# Replacements in an antibody Fv against CutA

Target, the periplasmic divalent cation tolerance protein CutA from Thermodesulfobacteriaceae: MSGEVVLLYVTAGSQEEALKIAKTLVEERLCACVNVFPEISSIYWWEGKVQEDREAVLLVKTRREFAEKVKSRILEIHSYTCPCILEIPVIGGHEAFIDWILMETRSS

Starting Fv: VH: EVQLQQSGPELVKPGASVKMSCKASGYDFTLSSIHWVKQKPGQGLEWIGFILPSIGDTKYNEKFKGKATLTSDKSSSTAYMELSSLTSKDSAVYYCARRDLWGKGLDYWGQGTTLTVSS VL: DVLMTQTPLSLPVSLGDQASISCRSSQSVSFHNLPGDVEWYLQKPGQSPKLLIYKTSNRASGVPDRFSGSGSGTDFTLKISRVEAEDLGVYYCFQKAGNTRTFGGGTKLEIK

Structure prediction before any mutation:
Amino acid sequence: MSGEVVLLYVTAGSQEEALKIAKTLVEERLCACVNVFPEISSIYWWEGKVQEDREAVLLVKTRREFAEKVKSRILEIHSYTCPCILEIPVIGGHEAFIDWILMETRSS
Amino acid sequence: EVQLQQSGPELVKPGASVKMSCKASGYDFTLSSIHWVKQKPGQGLEWIGFILPSIGDTKYNEKFKGKATLTSDKSSSTAYMELSSLTSKDSAVYYCARRDLWGKGLDYWGQGTTLTVSS
Amino acid sequence: DVLMTQTPLSLPVSLGDQASISCRSSQSVSFHNLPGDVEWYLQKPGQSPKLLIYKTSNRASGVPDRFSGSGSGTDFTLKISRVEAEDLGVYYCFQKAGNTRTFGGGTKLEIK
């Protein structure tokens, strides 16, 4: 049931922040797991200039129906007021892993 | 129904510490944040900080770092705030309030705990 | 250090009047810190604050539709289309600023 799973692509200011967000989401059963990438280069336009920052990335694996709760929870605890939070549909994958995500995020 | 029941009034001497409580009921305590707010008599609201009961993580208004310590106990669904090195400037009503997972505001507030610091 | 400047500090009205309360954030704008939404709270004498508006314009449960919130960037407004006696009290705006939150100084809505 791949259509019932999504990834959330999230950036954070540091690995430390990303790990705190990840642990919060997993402890609260808002997702099955989070991959944290400790450092990326972010390159973007801002006020007519190309900027370069160092950030961390979270990939949040969760049930599609939890996506809005996950976004809201991240927005509350994130140090950015406008963090990157992008929902990416999962169109397929290893069935047992998809089933595991759904089992770990079932409604109580 | 959601309720936040705060501990009763405190009368303490300068230099002491006090620990007040906020007991939550009617919802899953671990799926919220608990915010603390100060209000001196006749004055406005001042945000102190919040705690995430799920993992115990906290954020503080810089003004209250070193003054306030936020903790919680999942098993009793209770949040705590300890205020240290009390002075008369700490005399106020202190509120707890929750924010749920839906990102709505601080939708339920406790009744407030009055702290009086006098010699 | 973000300041939420509310105006006016006191707003005398007659019952049935329209009321408007402004809140301005001093938050610096950057790519990661675009000004966030505000919430509005009403505190009646002797009571805890009560949520009126969240996410700038959404009414909380049980809040009459005579209350409306608006704004963007650093400027936010709460309007009451027809003031009733139960609306009297002190109004506060509230905004997230990075790792902190800030209340405005308050606006007392009172009878002329």
């Amino acid at each position: 049931m791949s259509g019932e799973v999504v990834l959330l692509y999230v950036t954070a200011g540091s690995q430390e922040e990303a790990l705190k967000i990840a642990k919060t989401l997993v402890e609260e059963r808002l997702c099955a797991c989070v991959n944290v990438f400790p450092e990326i280069s972010s390159i973007y336009w801002w006020e007519g200039k190309v900027q370069e920052d160092r950030e961390a990335v979270l990939l949040v694996k969760t049930r599609r129906e939890f996506a809005e709760k996950v976004k809201s929870r991240i927005l509350e605890i994130h140090s950015y007021t406008c963090p990157c939070i992008l929902e990416i549909p999962v169109i397929g994958g290893h069935e047992a892993f998809i089933d595991w995500i759904l089992m770990e995020t079932r409604s109580s | 129904e959601v309720q936040l029941q705060q501990s009763g009034p405190e009368l303490v001497k300068p230099g002491a510490s006090v620990k007040m409580s906020c007991k939550a009921s009617g919802y899953d305590f671990t799926l919220s944040s608990i915010h603390w707010v100060k209000q001196k008599p006749g004055q406005g609201l001042e945000w102190i900080g919040f705690i995430l009961p799920s993992i115990g993580d906290t954020k503080y208004n810089e003004k209250f770092k070193g003054k306030a310590t936020l903790t919680s106990d999942k098993s009793s669904s209770t949040a705590y705030m300890e205020l240290s090195s009390l002075t008369s400037k700490d005399s106020a009503v202190y509120y707890c309030a929750r924010r749920d997972l839906w990102g709505k505001g601080l939708d339920y507030w406790g009744q407030g705990t009055t702290l009086t610091v006098s010699s | 250090d973000v300041l939420m400047t509310q105006t006016p500090l006191s707003l005398p009205v007659s019952l049935g009047d329209q009321a408007s309360i402004s809140c301005r954030s001093s938050q610096s704008v950057s790519f990661h810190n675009l000004p966030g939404d505000v919430e509005w709270y009403l505190q009646k004498p002797g009571q805890s604050p009560k949520l009126l508006i969240y996410k700038t314009s959404n009414r909380a449960s049980g809040v009459p539709d005579r209350f409306s919130g608006s704004g963007s960037g650093t400027d936010f407004t709460l309007k009451i289309s027809r003031v009733e006696a139960e609306d009297l009290g002190v109004y506060y705006c509230f905004q997230k600023a990075g790792n902190t939150r800030t209340f405005g100084g308050g606006t007392k809505l009172e009878i002329k």

The site on CutA has a helical side, including Lys20, Thr24, Glu27, Glu28, Lys69, Ser72, Arg73, Glu76 and Ile77, with loop residue Leu30 nearby. The binder's heavy chain (HC) faces this side. The light chain (LC) mainly faces the loop from His78 to Cys82 and the strand residues Tyr44 and Trp46.

Binder residues carry HC or LC, and unmarked residues belong to CutA. Numbering is sequential along each chain rather than by an antibody scheme. Every structure here, and every gain, loss or tie, is computed rather than measured. Each mutant is built on and compared with the reference, the best design so far.

## 1. HC K59Y, HC W102D

HC K59Y with HC W102D gives a predicted gain, and this mutant becomes the reference. HC Lys59 hydrogen-bonds to the Ile77 backbone, whereas the tyrosine rests against that hydrophobic residue. HC Asp102 gives up the tryptophan's packing on Lys69 and only grazes Ser72. Nearby, HC Phe50 meets Glu76 and HC Leu101 gains a backbone hydrogen bond to Ser72, while HC Ser32 loses one to Arg73. Either replacement could be responsible.

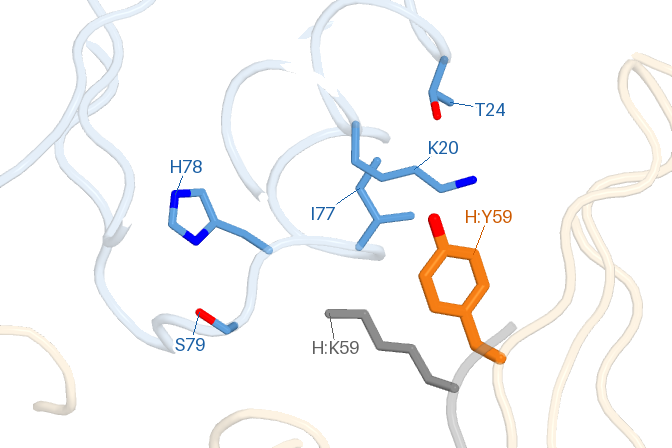
HC K59Y near Lys20 and Ile77, with the old side chain gray, the new one orange and target residues blue. In every panel, a dashed line is a polar contact in that particular model; some don't hold up in repeat predictions, and the text doesn't count them.

## 2. HC T30N, HC Y59I

The pair HC T30N and HC Y59I is disfavored by the calculation. HC position 30 stays at the fringe, near Glu28. HC Ile59 hardly reaches Ile77, where the tyrosine packs, and HC Phe50 leaves Glu76. The shorter, branched side chain may cover this patch less well, though its effect is not isolated.

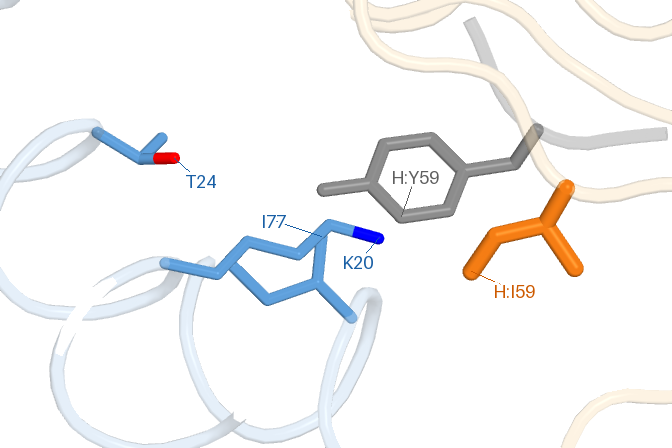
HC Y59I beside Lys20, Thr24 and Ile77.

## 3. HC L31Q, LC L34R

Combining HC L31Q and LC L34R brings a predicted gain, and both are carried forward. HC Gln31 brushes Glu28, Leu30 and Lys69, where the leucine has no stable contact. LC Arg34 preserves the leucine's packing on Trp46 and Cys82 and adds a backbone hydrogen bond to Thr81. Arginine's long aliphatic stem can plausibly stand in for leucine. HC Ser32 also recovers its bond to Arg73.

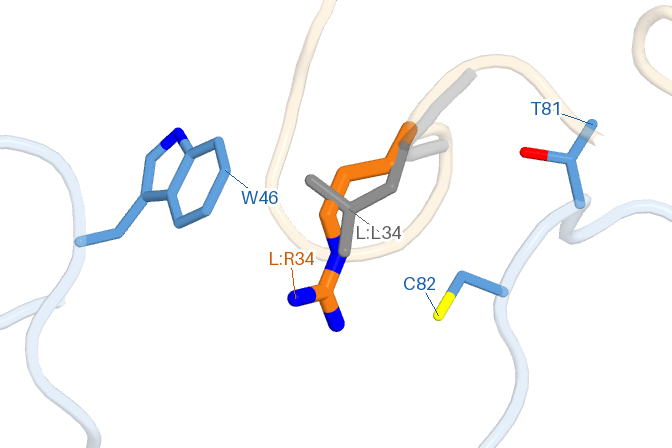
LC L34R with Trp46, Thr81 and Cys82.

## 4. HC Y59K, HC G103Y

With HC Y59K and HC G103Y, the prediction is essentially unchanged, so the reference stays. HC Tyr103 trades the glycine's backbone bond to Ser72 for packing across Leu30, Lys69, Ser72 and Arg73. HC Lys59 trades packing on Lys20 and Ile77 for a bond to the Ile77 backbone. HC Ser33 and HC His35 both lose their hydrogen bonds to Glu76, which may offset the added surface.

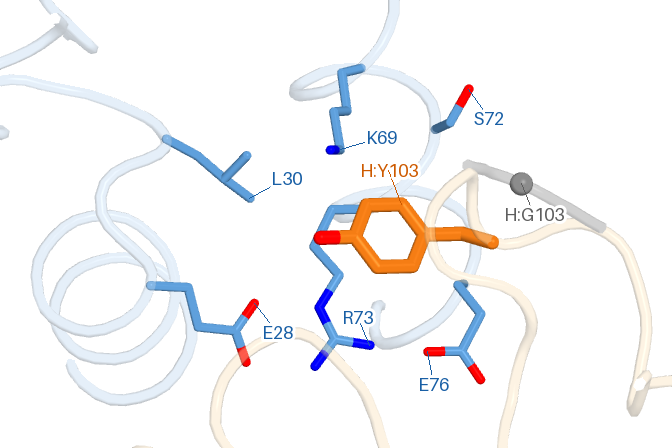
HC G103Y among Leu30, Lys69, Ser72, Arg73 and Glu76, with the old binder laid onto the new pose.

## 5. HC S33G, LC H32T

HC S33G plus LC H32T produces a large predicted loss. Glycine lacks the hydroxyl that HC Ser33 offers to Glu76. LC Thr32 still lies against Tyr80, but the histidine's hydrogen bond to Asp53 and its backbone pairing with Thr81 and Cys82 disappear. LC Asn33 also lets go of Thr81. Losing polar anchors on both sides of the site probably explains the size of the drop.

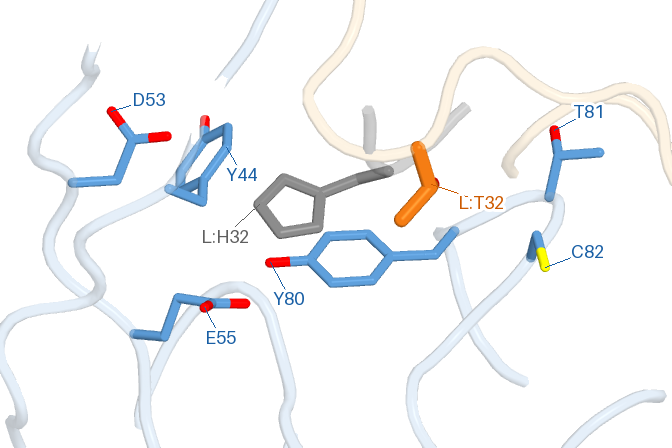
LC H32T near Asp53, Tyr80, Thr81 and Cys82.

## 6. HC L101T, HC G103L

Together, HC L101T and HC G103L are disfavored by the calculation. HC Thr101 keeps the backbone bond to Ser72 but loses the leucine's packing on Leu30, Lys69 and Arg73. The carbon stems of lysine and arginine can make such a patch welcoming to a nonpolar group. HC Leu103 exchanges the glycine's bond to Ser72 for contact with Ser72 and Leu75, apparently too little to compensate.

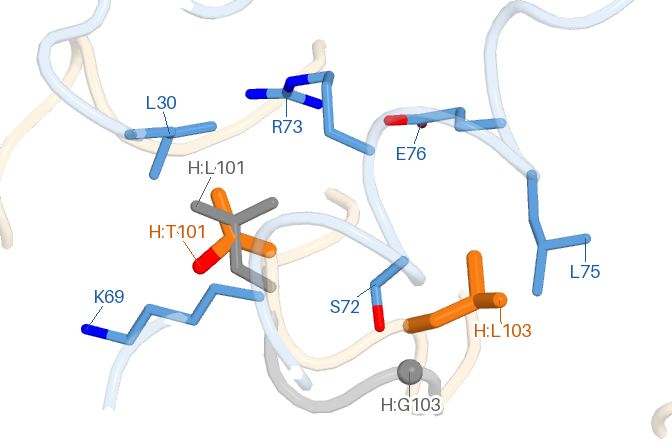
HC L101T and HC G103L with Leu30, Lys69, Ser72, Arg73 and Leu75.

## 7. HC T30K, LC F31Y, LC G98N

The mutant carrying HC T30K, LC F31Y and LC G98N shows a predicted loss. LC Tyr31 sits on Tyr44 and Trp46 as the phenylalanine does, while HC Lys30 and LC Asn98 remain marginal. LC Lys96 shifts a hydrogen bond from the backbone of Tyr80 to that of Leu75. These contacts do not explain the result.

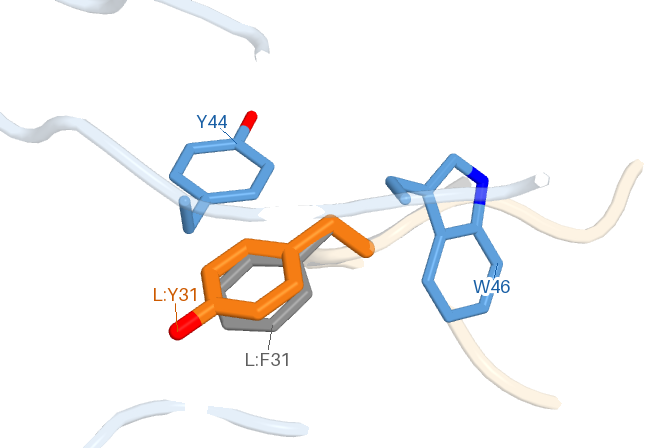
LC F31Y against Tyr44 and Trp46.

## 8. HC R99L, LC R34L

HC R99L with LC R34L is strongly disfavored by the calculation. HC Leu99 still touches Glu76 but cannot form the arginine's salt bridge. Returning to LC Leu34 removes the Trp46 contact and the backbone bond to Thr81. Leaving a carboxylate in the interface without its charged partner is a likely cost, although both replacements may contribute.

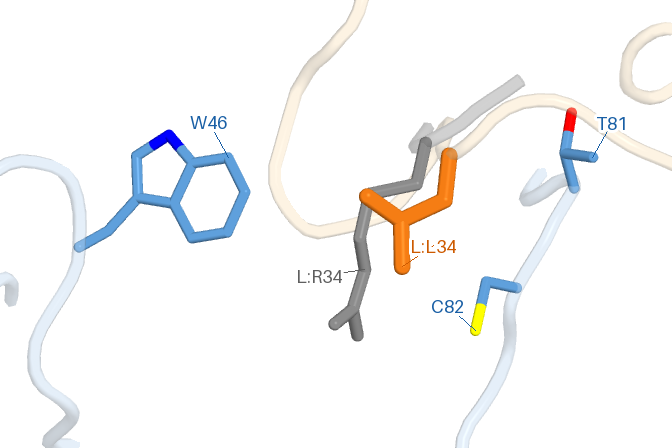
LC R34L beside Trp46, Thr81 and Cys82.

## 9. HC D102L, LC H32N, LC G36R

HC D102L, LC H32N and LC G36R come out about level with the reference and are not kept. LC Asn32 loses the bond to Asp53 but gains one to Tyr80, and retains the Tyr80 packing and backbone pairing with Thr81 and Cys82. HC Leu102 and LC Arg36, like their predecessors, only skim the target. Histidine may be dispensable when a polar substitute preserves the pairing.

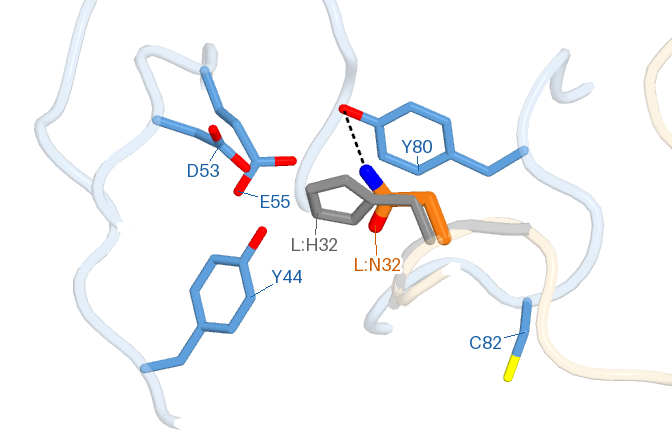
LC H32N with Asp53, Tyr80 and Cys82.

## 10. HC L101F, LC S30D

For HC L101F with LC S30D, the result is a predicted loss. HC Phe101 covers Leu30, Lys69 and Arg73 as leucine does, but lacks the backbone bond to Ser72, perhaps because the ring displaces the loop. LC Asp30, like the serine, has only a glancing contact with Trp46. A new hydrogen bond from LC Gln27 to Thr81 does not rescue the mutant.

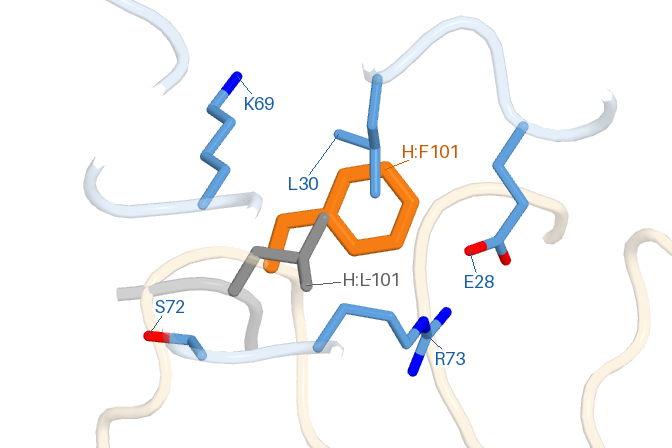
HC L101F near Leu30, Lys69, Ser72 and Arg73.

## 11. HC L101N, LC F31V

Introducing HC L101N and LC F31V leads to a large predicted loss. HC Asn101 holds only Leu30, giving up Lys69, Arg73 and the Ser72 bond. A short amide seems poorly matched to this nonpolar surface. LC Val31 still meets Tyr44 and Trp46, though without an aromatic ring. HC Phe50, HC Leu52 and HC Tyr59 also lose helix contacts.

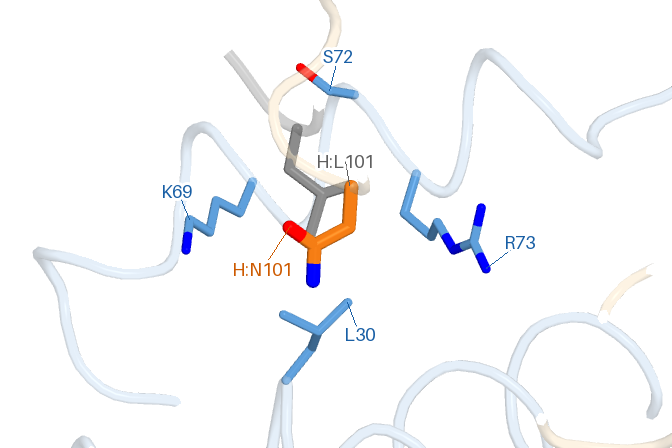
HC L101N facing Leu30, Lys69, Ser72 and Arg73.

## 12. HC L52I, HC L101F

HC L52I alongside HC L101F is heavily disfavored by the calculation. HC Ile52 keeps the contact with Arg73. HC Phe101 additionally reaches Glu28 but again lacks the Ser72 bond, and LC Arg34 loses its bond to Thr81. The drop exceeds that of mutant 10, suggesting that isoleucine's branching adds a cost that its own contacts do not reveal.

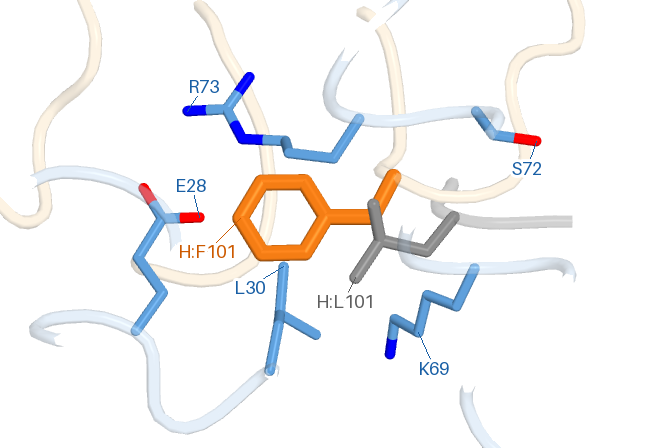
HC L101F with Glu28, Leu30, Lys69, Ser72 and Arg73.

## 13. HC I55T, HC Y59K

HC I55T and HC Y59K make no appreciable difference to the prediction, and the reference stands. HC Thr55 retains Thr24 but loses the isoleucine's contacts with Glu27 and Glu28. HC Lys59 leaves Lys20, while touching Ile77 and bonding to its backbone. At Thr81, LC Asn33 gains a hydrogen bond as LC Arg34 loses one. The exchanges appear to balance.

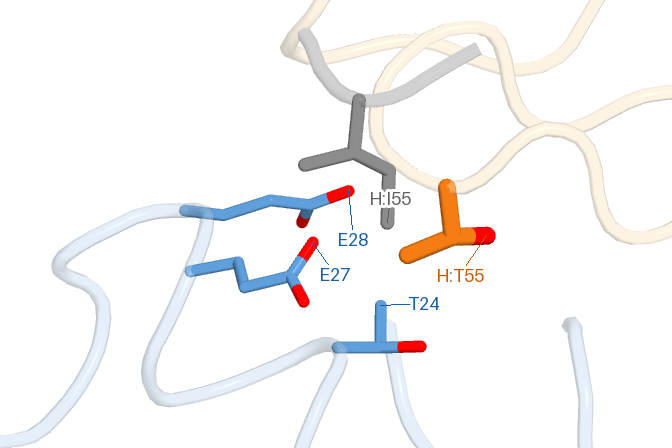
HC I55T beside Thr24, Glu27 and Glu28.

## 14. LC S30V, LC H32Y

Pairing LC S30V with LC H32Y yields a predicted loss. LC Tyr32 maintains the Tyr80 packing and backbone pairing, but loses the Asp53 bond without the substitute that asparagine finds in mutant 9. That missing polar contact may matter. LC Val30 remains peripheral, while LC Val29 switches from packing on Trp46 to a backbone bond with it.

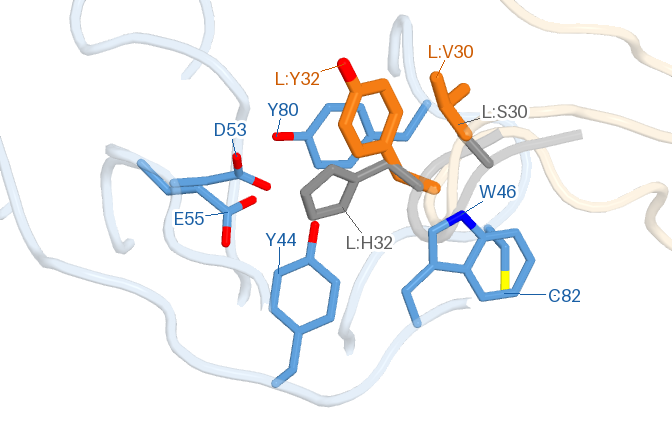
LC H32Y and LC S30V near Trp46, Asp53, Tyr80 and Cys82.

## 15. HC Y59V, HC R99G, LC P35I

HC Y59V, HC R99G and LC P35I cause a large predicted loss, and the Fv adopts a different pose. The tyrosine's packing on Lys20 and Ile77 and the arginine's salt bridge to Glu76 are gone. HC Val59 and HC Gly99 instead graze Gln15 and Glu16, respectively. LC Ile35 meets Thr81, where proline has no lasting contact. Removing the HC anchors plausibly lets the binder reorient.

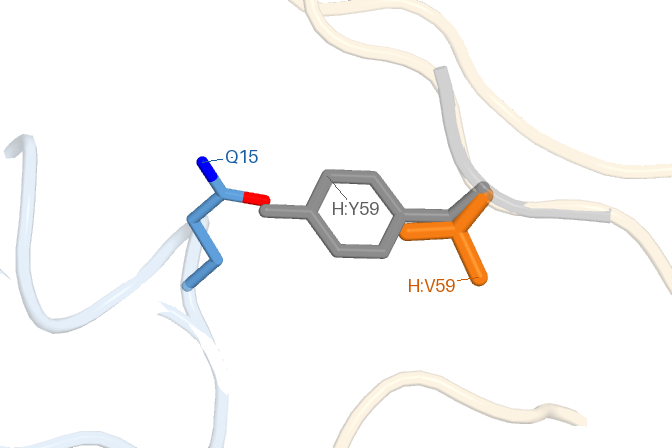
HC Y59V near Gln15, with the old binder laid onto the new pose.

## 16. HC I55T, LC V29K, LC G36T

The combination of HC I55T, LC V29K and LC G36T is favored by the calculation and becomes the reference. LC Thr36 packs against Cys82, whereas glycine merely skims Thr81. HC Thr55 keeps Thr24 and Glu27 but leaves Glu28, and LC Lys29 largely gives up the valine's contact with Trp46. LC Asn33 and LC Gly98 gain hydrogen bonds to Thr81, while LC Arg34 loses its own and HC Ser32 releases Arg73. A closer fit around Thr81 and Cys82 may account for the gain, but no replacement is isolated.

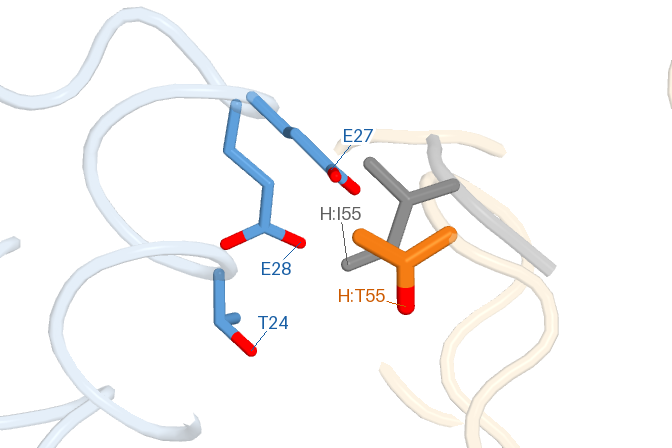
HC I55T facing Thr24, Glu27 and Glu28.

## 17. HC L101M, LC T36P

With HC L101M and LC T36P comes a large predicted loss. HC Met101 preserves the packing on Leu30, Lys69 and Arg73 but not the Ser72 bond. LC Pro36 loses the Cys82 contact, and LC Gly98 releases Thr81, although LC Arg34 bonds to it again. Proline restricts the backbone and may reshape this loop.

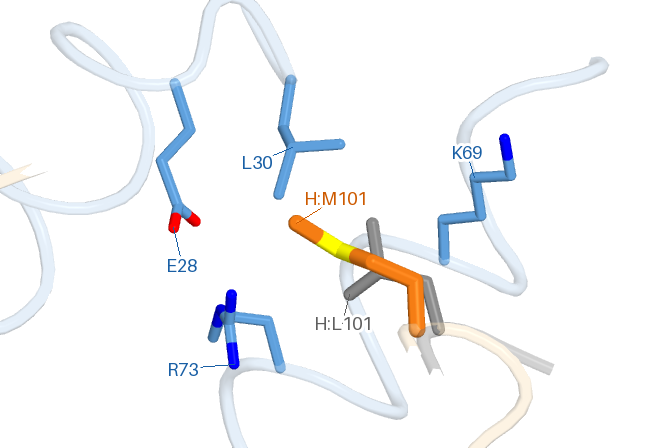
HC L101M among Glu28, Leu30, Lys69 and Arg73.

## The resulting design

Mutant 16 is the best overall, with a large predicted gain over the start and a confidently modelled interface. It carries HC L31Q, HC I55T, HC K59Y, HC W102D, LC V29K, LC L34R and LC G36T.

Final sequence: VH: EVQLQQSGPELVKPGASVKMSCKASGYDFTQSSIHWVKQKPGQGLEWIGFILPSTGDTYYNEKFKGKATLTSDKSSSTAYMELSSLTSKDSAVYYCARRDLDGKGLDYWGQGTTLTVSS VL: DVLMTQTPLSLPVSLGDQASISCRSSQSKSFHNRPTDVEWYLQKPGQSPKLLIYKTSNRASGVPDRFSGSGSGTDFTLKISRVEAEDLGVYYCFQKAGNTRTFGGGTKLEIK

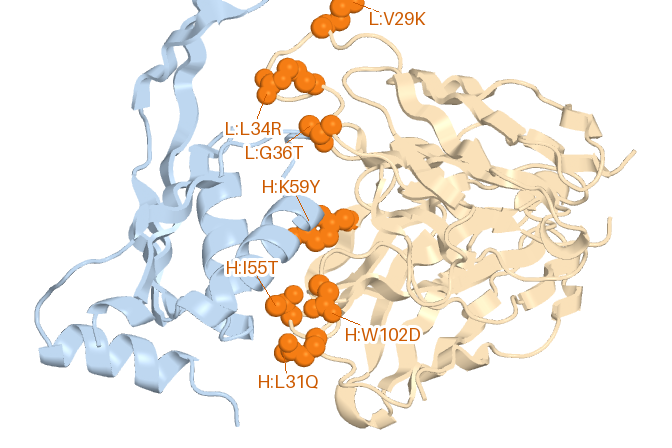
The whole final complex, with CutA pale blue, the binder pale orange and side chains that differ from the start as orange spheres.

## What CutA wants from a binder

On the helical side, the predictions favor surrounding Glu76 with polar partners: a positive charge at HC Arg99, hydrogen bonds from HC Ser33 and HC His35, and a bond to its backbone from LC Arg101. They favor leucine at HC 101, the only residue tried there that both covers Leu30, Lys69 and Arg73 and keeps the Ser72 bond. HC 59 appears to suit a side chain long enough to engage Ile77, such as tyrosine or lysine, and HC 55 accepts isoleucine or threonine.

Along the Tyr80 to Cys82 loop, the predictions favor backbone pairing and a side-chain hydrogen bond from histidine or asparagine at LC 32. They also favor packing from LC Arg34 and LC Thr36, with LC Phe31 on Tyr44 and Trp46.

The calculation disfavors mutants that strip Glu76 of its partners without compensation, replace HC Leu101, put a short branched residue at HC 59, or place threonine or tyrosine at LC 32 or proline at LC 36. Because every mutant combines replacements, these preferences for individual positions remain inferences.